The binder covers a stretch of β-sheet on the head-tail adaptor of Rhodothalassium salexigens. A tryptophan sits in the middle of this surface, with a histidine and an arginine to one side, two more arginines to the other, and a proline-containing segment alongside.

Target sequence: MSRSADRSVRDPGRLHVRATWLKAVAEDDTAGGRALSYAPQGPLWISAEPGRASETVRAGRPCLVRPWTVRCRFTDPHPAPGDRLTAPGHVLDLRAVLDPTGRRLWLAIDAEEICAP

Starting antibody Fv: VH: DVQLQESGPSLVKPSQTLSLTCSVTGDDDEMDVYSWIRKFPGNRLEYMGYVFLEENKFYNPSLKSRISITRDTSKNQYYLDLNSVTTEDTATYYCANNQDYYWGQGTLVTVSA VL: DIVLTQSPATLSVTPGNSVSLSCRASQSVNTMLHWYQQKSHESPRLLIKAASTLMSGIPSRFSGSGSGTDFTLSINSVETEDFGMYFCQQNLEDLSTFGGGTKLEIK

Folding the sequences together gives this model.
């Protein structure tokens, strides 16, 4: 259990910030494959709570992943799974986006952050 | 329906503090973000700053430490204080919603000896 | 600061003709560029959000296009109610900025 890997929990804490919503866009590359890029869609002020970071393996390499629970005002269009939110020092990959009341008031977003090893 | 109304003095003397209130009716969502924007004579617009959740604030660097934007959630009011004004601060002051882009009616403030 | 340059500063047009207003950013703002109309003694009214999204209640003769650094507001068949000031705004960053405006006036 590494103390240095856990320092980011205390530093970021909750985030009450302006973020940028980045929409995932798949594009064909010149080699006939596809490439993933991100297009800014707009500002989004968020309230985000960090969860406990844990180790996992991605592409055969160990990495530290932190879940985030995010809340923001409802918008239309709004973020979708696969999109990102960026804020100073953070890149949040969106995994779920819900309108929990169905009343188009606010969005609940489950996100993840890849922390540096 | 959300309504924005700016209020405050129309005349302020140089070196005083300009204090304005934006009253918001119809929307009390804490996740809303409101800003102050001013329009100078000659139609130049300047973004002044915003407040989100009382602790997340942004101020235009050109206003340095002269500006303060605060919020009273219980009254659904947003406040602008601009210290040490000069005649160059003469403008129409607007509050606006940063997420839905609607503006209040605006209030003309003249800074004159 | 991201500088928005609007041209022309003044555009004289006969009602019924079509016009295009330009807004050019000093660096890419992607599609985070908005268009407002402001008539005398009124607050700004949002016409176009995010470069091309026409707001509810705005006549369909208004349209917006562009991304990155070059943006255009088009008014097809200008009507007398359209005369006034037009501003672009970017809000890609915390420091939002506005163009200097284009005055649309009767020829």
């Amino acid at each position: 259990m590494s103390r240095s890997a856990d320092r980011s929990v205390r530093d970021p804490g909750r985030l009450h910030v302006r973020a940028t919503w980045l929409k995932a866009v798949a594009e064909d590359d010149t080699a006939g494959g596809r490439a993933l890029s991100y297009a800014p869609q707009g500002p989004l002020w968020i309230s985000a709570e960090p969860g406990r970071a844990s180790e996992t393996v991605r592409a055969g390499r160990p990495c530290l992943v932190r879940p985030w629970t995010v809340r923001c005002r409802f918008t239309d269009p709004h973020p979708a799974p696969g999109d990102r939110l960026t804020a100073p020092g953070h890149v949040l990959d969106l995994r779920a986006v819900l309108d929990p009341t169905g009343r188009r008031l606010w969005l609940a977003i489950d996100a993840e952050e890849i922390c540096a090893p | 329906d959300v309504q924005l109304q700016e209020s405050g003095p129309s005349l302020v003397k140089p070196s005083q503090t300009l204090s304005l209130t934006c009253s918001v009716t119809g929307d009390d969502d804490e996740m809303d973000v409101y800003s102050w924007i001013r329009k100078f004579p000659g139609n130049r617009l300047e973004y002044m700053g915003y407040v989100f959740l009382e602790e997340n604030k942004f101020y235009n660097p050109s206003l340095k430490s002269r500006i303060s934007i605060t919020r009273d959630t219980s009254k659904n009011q947003y406040y602008l204080d601009l210290n040490s004004v000069t005649t160059e601060d003469t403008a129409t002051y607007y509050c606006a919603n940063n997420q839905d882009y609607y503006w209040g009616q605006g209030t003309l403030v003249t800074v004159s000896a | 600061d991201i500088v928005l340059t609007q041209s022309p500063a003044t555009l004289s047009v006969t009602p019924g003709n079509s016009v295009s207003l330009s807004c050019r950013a000093s660096q890419s703002v992607n599609t985070m560029l908005h268009w407002y109309q402001q008539k005398s003694h009124e607050s700004p009214r949002l016409l176009i959000k995010a470069a091309s999204t026409l707001m509810s209640g705005i006549p369909s003769r208004f349209s917006g296009s562009g991304s990155g650094t070059d943006f255009t507001l088009s008014i097809n068949s200008v009507e007398t109610e359209d005369f006034g000031m037009y501003f672009c705004q970017q809000n890609l960053e915390d420091l939002s900025t506005f163009g200097g405006g284009t005055k649309l006036e009767i020829k």

Every structure and outcome here is computed, and none rests on a binding measurement. Binder residues carry H: for the heavy chain or L: for the light, numbered sequentially along each; residues without a prefix belong to the target. Each variant is built on the template, the best design so far.

## Aliphatic side chains

What follows from changing H:methionine 31 to valine, H:tyrosine 50 to valine and L:asparagine 91 to leucine? H:Met31 lies against Ile46, Ser47, Arg71 and Arg73, H:Tyr50 against Trp45, and L:Asn91 against Pro43, its backbone hydrogen-bonding to Arg18.

Predicted affinity is far lower, and no reliable pose emerges. Two short valines may leave gaps, but the blame cannot be apportioned.

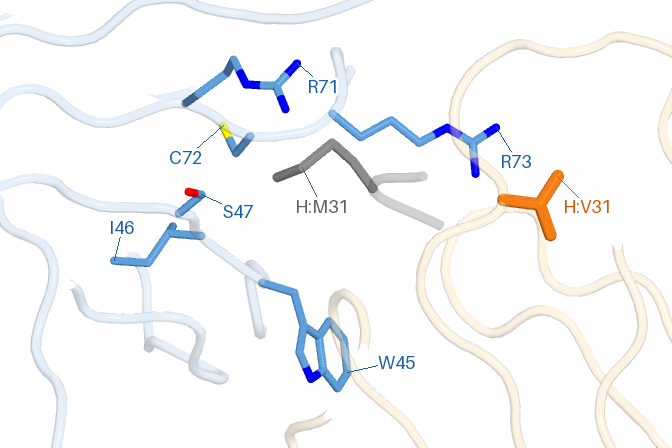
H:Methionine 31 to valine, overlaid on the template's pose near Ile46, Ser47, Arg71 and Arg73, with the old side chain gray, the new orange and the target blue. Here and below, any dashes link polar atoms that lie close in one sampled model; the description keeps to bonds found in a majority of the models.

## A shorter acid

Does changing H:glutamate 54 to aspartate matter, when the glutamate has no lasting contact with the target?

The change is predicted to be harmless, and the template stays. Aspartate keeps the charge and likewise makes no stable contact.

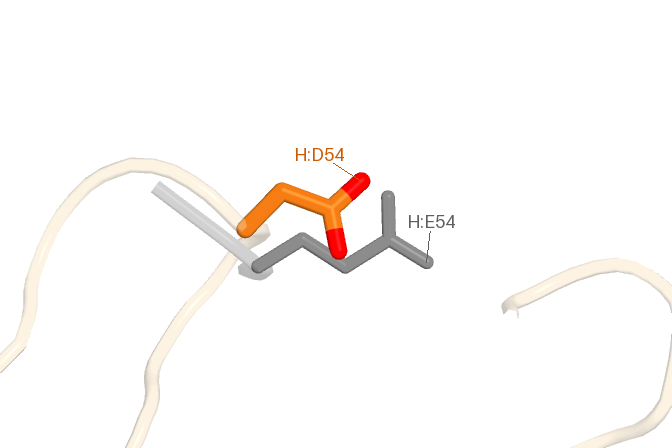
H:Glutamate 54 to aspartate, with no target residue near enough to draw.

## Glycine in CDR-H2

H:Asn56 rests on His16 and hydrogen-bonds to its backbone. What does changing H:asparagine 56 to glycine do?

It gives a better predicted binder, which becomes the template. Glycine only grazes His16, and some packing by H:Met31 and H:Asp32 disappears, so contacts do not explain the gain. Perhaps glycine's backbone freedom suits this turn.

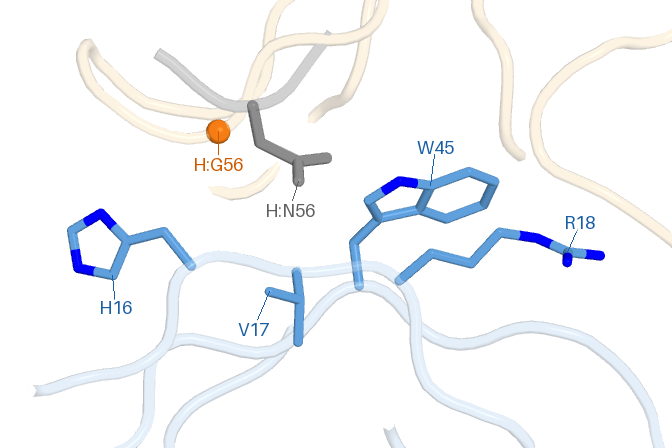
H:Asparagine 56 to glycine, beside His16, Val17, Arg18 and Trp45.

## Larger polar groups

What about H:phenylalanine 52 to tyrosine, H:asparagine 97 to histidine and L:asparagine 91 to glutamine? H:Phe52 nestles against His16, Trp45 and Ile46, H:Asn97 brushes Arg73, and the L:Asn91 backbone bonds to Arg18.

The predicted effect is negative. Yet H:Tyr52 adds Val17 and hydrogen bonds to the Ile46 and Ser47 backbone, H:His97 meets Arg73, and L:Gln91 reaches Pro43. Burying polar groups may cost more than these contacts repay.

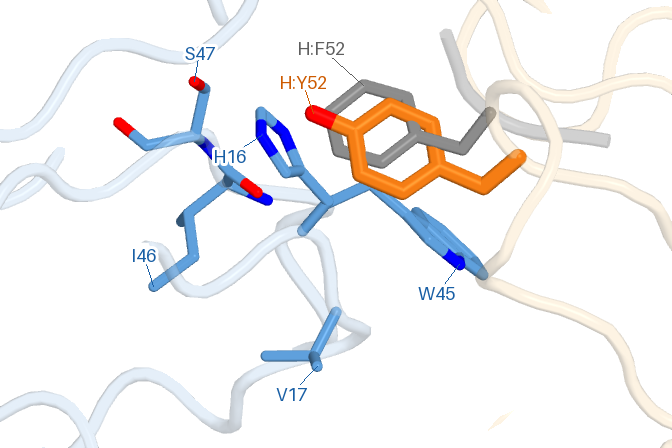
H:Phenylalanine 52 to tyrosine, among His16, Val17, Trp45, Ile46 and Ser47.

## Around the tryptophan

In the template, H:Tyr50 and H:Asn98 both press on Trp45, the tyrosine also hydrogen-bonding to it, while the L:Leu92 backbone bonds to Arg18. How do H:tyrosine 50 to lysine, H:asparagine 98 to histidine and L:leucine 92 to glycine fare?

This is a much poorer predicted binder, with no dependable pose. Replacing a ring with a positive charge near Arg18 is one plausible cause.

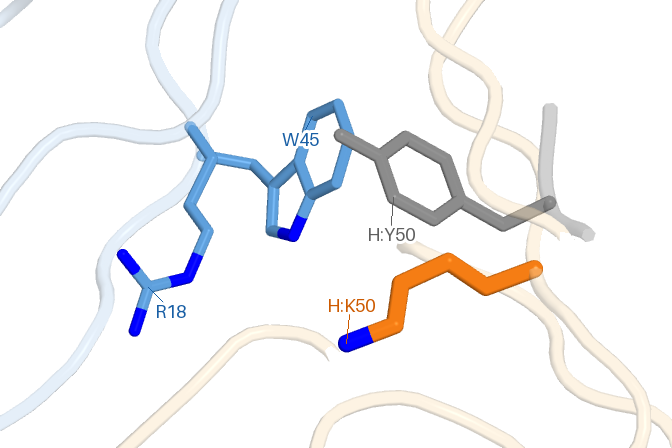
H:Tyrosine 50 to lysine, near Arg18 and Trp45.

## Shifting the charges

Suppose we change H:glutamate 30 to lysine, H:tyrosine 50 to arginine and H:glutamine 99 to valine. These residues supply, respectively, a salt bridge to Arg71, contact with Trp45, and packing on Trp45 and Arg73. What happens?

The combination is predicted to be very harmful. H:Val99 keeps both neighbours, but H:Lys30 loses the bridge, and H:Arg50, though still on Trp45, sits close to Arg18. Repulsion from this arginine-rich surface probably contributes.

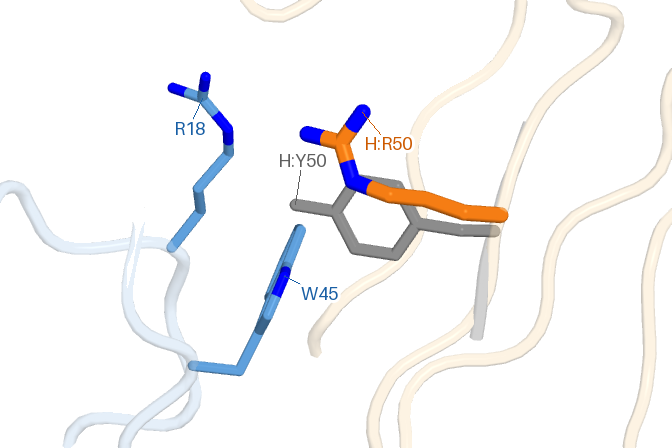
H:Tyrosine 50 to arginine, with Arg18 and Trp45.

## Branched side chains

What is the result of H:tyrosine 50 to isoleucine, L:asparagine 91 to leucine and L:aspartate 94 to valine? The tyrosine holds Trp45, the L:Asn91 backbone bonds to Arg18, and L:Asp94 just reaches that arginine.

Predicted affinity is much lower, and the pose is too uncertain to read. Nonpolar branches presumably offer Arg18 little, and isoleucine lacks a flat face for Trp45.

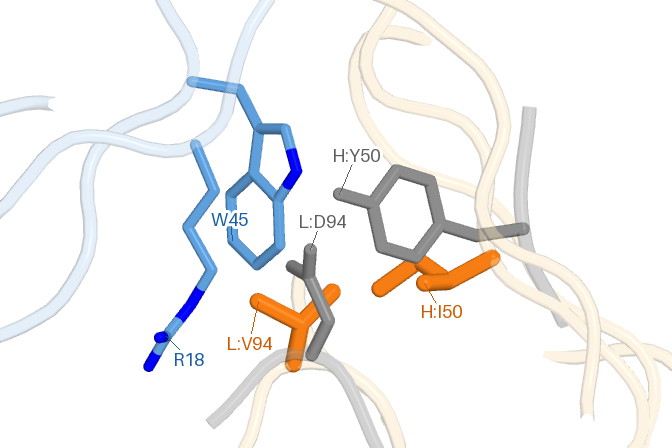
L:Aspartate 94 to valine and H:tyrosine 50 to isoleucine, overlaid on the template's pose by Arg18 and Trp45.

## Moving a ring

H:Met31 spans Arg71, Cys72 and Arg73, H:Asp32 pairs with Arg73, and H:Phe52 touches His16, Trp45 and Ile46. Where do H:methionine 31 to aspartate, H:aspartate 32 to tyrosine and H:phenylalanine 52 to proline lead?

Predicted affinity is about unchanged, and the template stands. The binder shifts: H:Asp31 and H:Pro52 keep only glancing contacts, while H:Tyr32 lies on Arg73 and H:Gln99 finds Leu44 and the Arg73 backbone. The new arrangement may offset the losses.

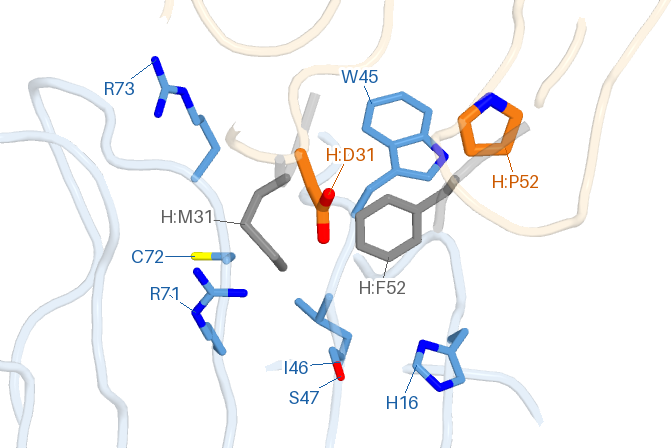
H:Methionine 31 to aspartate and H:phenylalanine 52 to proline, with His16, Trp45, Arg71 and Arg73.

## Related side chains

How does the interface take H:glutamate 30 to glutamine, H:tyrosine 50 to phenylalanine and H:phenylalanine 52 to leucine? The first bridges to Arg71, and the two rings flank Trp45.

The predicted effect is strongly negative, and no trustworthy pose is found. A charge, a hydroxyl and a ring go together, so keeping an aromatic at H:50 does not by itself suffice.

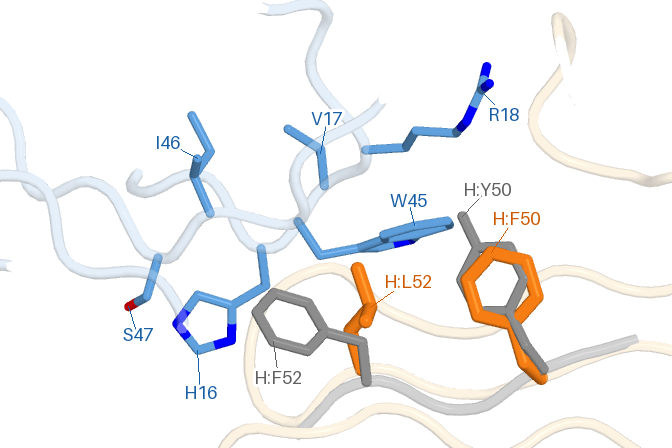
H:Phenylalanine 52 to leucine and H:tyrosine 50 to phenylalanine, overlaid on the template's pose near His16, Trp45 and Ile46.

## An indole in CDR-H2

What if the only change is H:phenylalanine 52 to tryptophan, against His16, Trp45 and Ile46?

The variant is a poorer predicted binder. H:Trp52 keeps all three neighbours and adds Val17, so lost contact is no explanation. The bulkier ring may fit less comfortably.

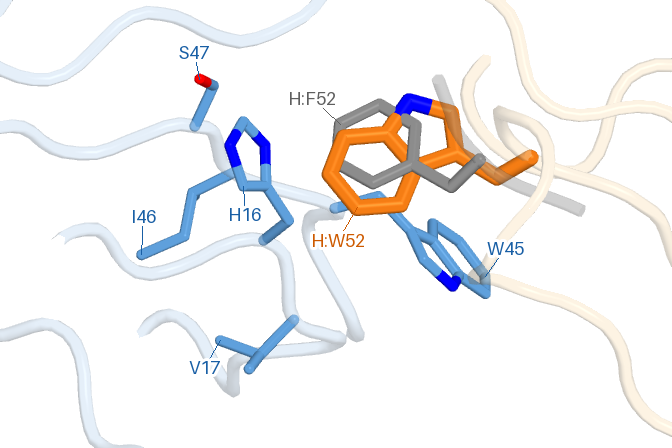
H:Phenylalanine 52 to tryptophan, among His16, Val17, Trp45 and Ile46.

## Two acids and an amide

H:Asp32 forms a salt bridge with Arg73, H:Glu55 forms one with Arg14 and hydrogen-bonds to His16, and H:Asn97 skims Arg73. What comes of H:aspartate 32 to tyrosine, H:glutamate 55 to threonine and H:asparagine 97 to histidine?

The predicted effect is neutral, leaving the template in place. H:Tyr32 rests on Arg73, H:Thr55 bonds to His16 through side chain and backbone, and H:His97 stays marginal. Both salt bridges seem replaceable.

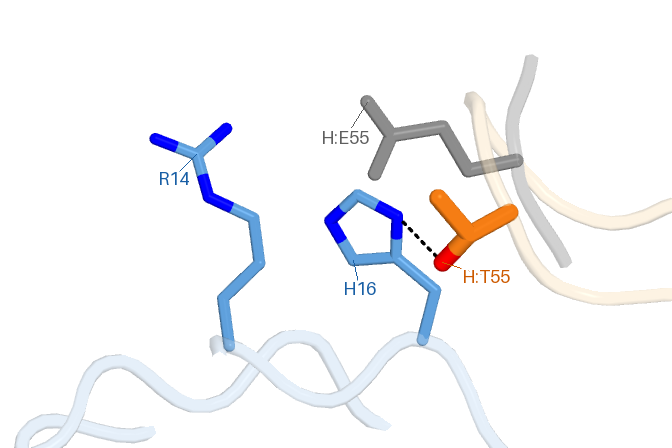
H:Glutamate 55 to threonine, beside Arg14 and His16.

## CDR-H1 with CDR-L3

And H:aspartate 32 to asparagine, H:valine 33 to alanine and L:serine 96 to aspartate? H:Asp32 pairs with Arg73, H:Val33 touches Trp45, and L:Ser96 has no stable partner.

Predicted affinity is higher, and all three changes enter the template. H:Asn32 lies against Arg73, H:Ala33 still meets Trp45, and L:Asp96 makes no lasting contact. Elsewhere, H:Gln99 bonds to the Trp45 backbone and L:Asp94 bridges to Arg18. Alanine may let the loops settle closer, though no change is tested alone.

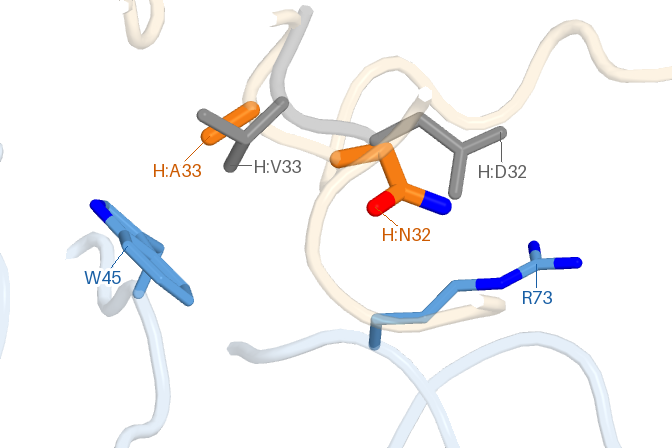
H:Aspartate 32 to asparagine and H:valine 33 to alanine, with Trp45 and Arg73.

## Along CDR-L3

L:Asn91 and L:Leu92 hold Arg18 through their backbones, L:Asn91 also touches Pro43, and L:Glu93 grazes Arg18. What do L:asparagine 91 to serine, L:leucine 92 to isoleucine and L:glutamate 93 to lysine bring?

They yield a far poorer predicted binder. L:Ser91 and L:Lys93 make backbone bonds to Arg18, but L:Ile92 scarcely reaches it, and its salt bridge passes from L:Asp94 to L:Asp96. L:Ser91 misses Pro43, and H:Gln99 leaves Trp45. Lost packing and added positive charge may both count.

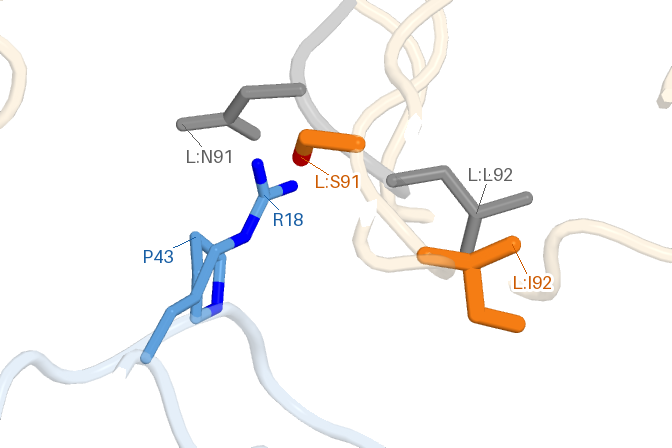
L:Asparagine 91 to serine and L:leucine 92 to isoleucine, near Arg18 and Pro43.

## A flexible chain

How do H:tyrosine 50 to methionine, H:aspartate 100 to glutamate and L:asparagine 30 to serine compare? The old residues lie on Trp45, bridge to Arg73 and brush Pro40, respectively.

The predicted effect is sharply negative, although each replacement keeps its partner. H:Asn32 stops packing on Arg73 and H:Gln99 loses its bond to Trp45. Methionine may brace the tryptophan less well than a ring.

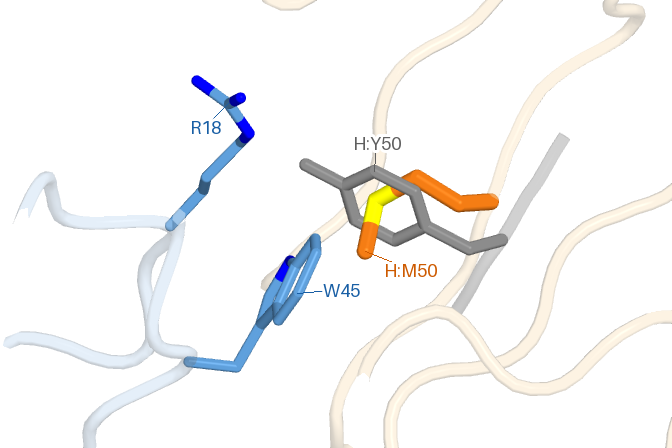
H:Tyrosine 50 to methionine, beside Arg18 and Trp45.

## Methionine in other company

What if H:tyrosine 50 to methionine comes instead with H:leucine 53 to valine and L:threonine 31 to serine? H:Tyr50 meets Trp45, H:Leu53 meets His16, and L:Thr31 skims Pro40.

These changes are predicted to be harmful, though less severely. H:Met50 and H:Val53 keep their neighbours, L:Ser31 loses touch, and H:Gln99 again drops its bond to Trp45. Suspicion falls on the shared methionine.

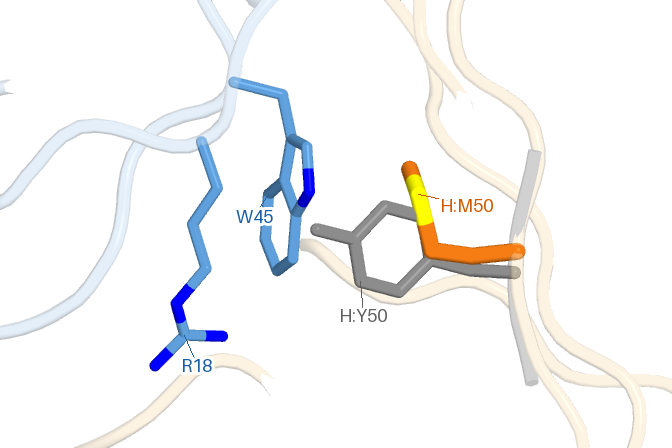
H:Tyrosine 50 to methionine in this variant, with Arg18 and Trp45.

## A small hydroxyl

What does H:tyrosine 50 to serine do by itself, next to Trp45?

Predicted affinity is lower. Serine still touches Trp45, but the binder shifts, H:Asn98 leaves the tryptophan and H:Gln99 loses its bond there. This single change suggests that tyrosine helps position the surrounding loops.

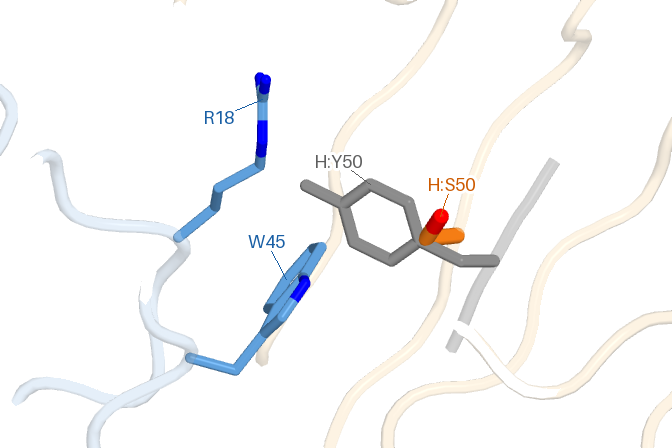
H:Tyrosine 50 to serine, near Arg18 and Trp45.

## An amide in CDR-H2

H:Phe52 still sits among His16, Trp45 and Ile46. How does H:phenylalanine 52 to glutamine turn out?

It makes a poorer predicted binder. Glutamine lies against His16 and Val17 and hydrogen-bonds to the Val17 and Ile46 backbone, but gives up Trp45. In this pose, polar bonds apparently cannot replace the ring's packing.

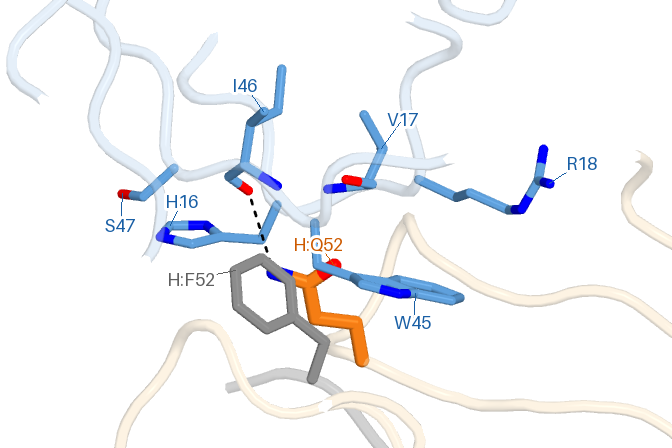
H:Phenylalanine 52 to glutamine, among His16, Val17, Trp45 and Ile46.

## CDR-H1 with CDR-L1

What about H:aspartate 29 to asparagine, H:methionine 31 to phenylalanine and L:methionine 32 to leucine? H:Asp29 has no regular partner, H:Met31 covers Ser47 and Arg71 through Arg73, and L:Met32 touches Pro40 and Gly42.

The set is predicted to be helpful and becomes the template. H:Asn29 meets Arg73 and bonds to the Leu105 backbone, H:Phe31 stretches from Arg71 through Arg73 to Trp106, and L:Leu32 rests on Gln41 and Gly42. Aromatic rings pack well against arginines, which may help, but the three changes share the credit.

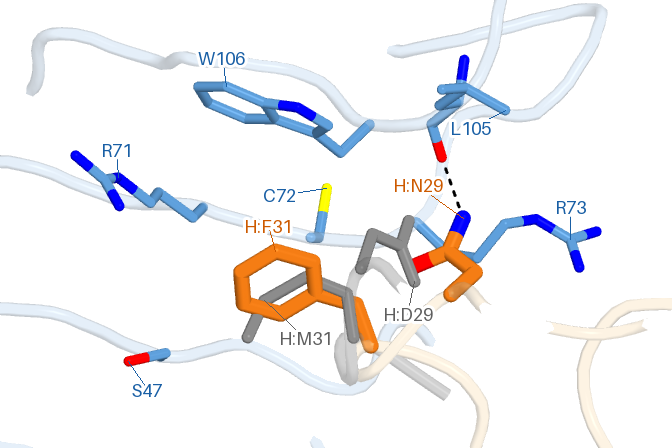
H:Aspartate 29 to asparagine and H:methionine 31 to phenylalanine, with Arg71, Cys72, Arg73, Leu105 and Trp106.

## What the target wants

The best design is a far better predicted binder than the start, with a confidently modelled interface. It carries H:Asn29, H:Phe31, H:Asn32, H:Ala33, H:Gly56, L:Leu32 and L:Asp96.

Its sequence: VH: DVQLQESGPSLVKPSQTLSLTCSVTGDDNEFNAYSWIRKFPGNRLEYMGYVFLEEGKFYNPSLKSRISITRDTSKNQYYLDLNSVTTEDTATYYCANNQDYYWGQGTLVTVSA VL: DIVLTQSPATLSVTPGNSVSLSCRASQSVNTLLHWYQQKSHESPRLLIKAASTLMSGIPSRFSGSGSGTDFTLSINSVETEDFGMYFCQQNLEDLDTFGGGTKLEIK

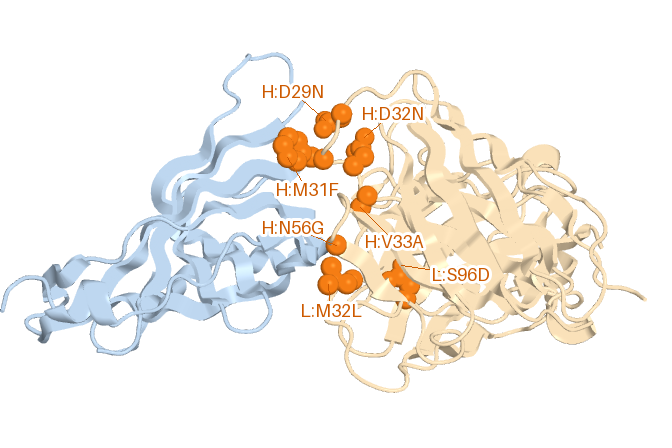
The final complex, with the target pale blue, the binder pale orange and side chains that differ from the start as orange spheres.

The predictions favor surrounding Trp45 with two rings, H:Tyr50 and H:Phe52, backed by small H:Ala33 and the amides H:Asn98 and H:Gln99. Every variant lacking H:Tyr50 is a poorer predicted binder. At H:52, tryptophan and glutamine each lower predicted affinity, and proline breaks even only with other changes and a shifted pose. Nearby, H:Leu53 and H:Glu55 cover His16, and glycine is preferred to asparagine at H:56.

Around Arg71 and Arg73, the favored combination is an aromatic at H:31, neutral amides at H:29 and H:32, and the acid H:Asp100. Arg18 is met by L:Asp94 and the backbones of L:Asn91 and L:Glu93, while L:Asn30, L:Leu32 and L:Asn91 cover Pro40 through Pro43.

The predictions argue against adding lysine or arginine facing this surface, and against replacing L:Asn91, although both lessons come from combined changes. They also warn against choosing a side chain merely because it adds contacts or hydrogen bonds.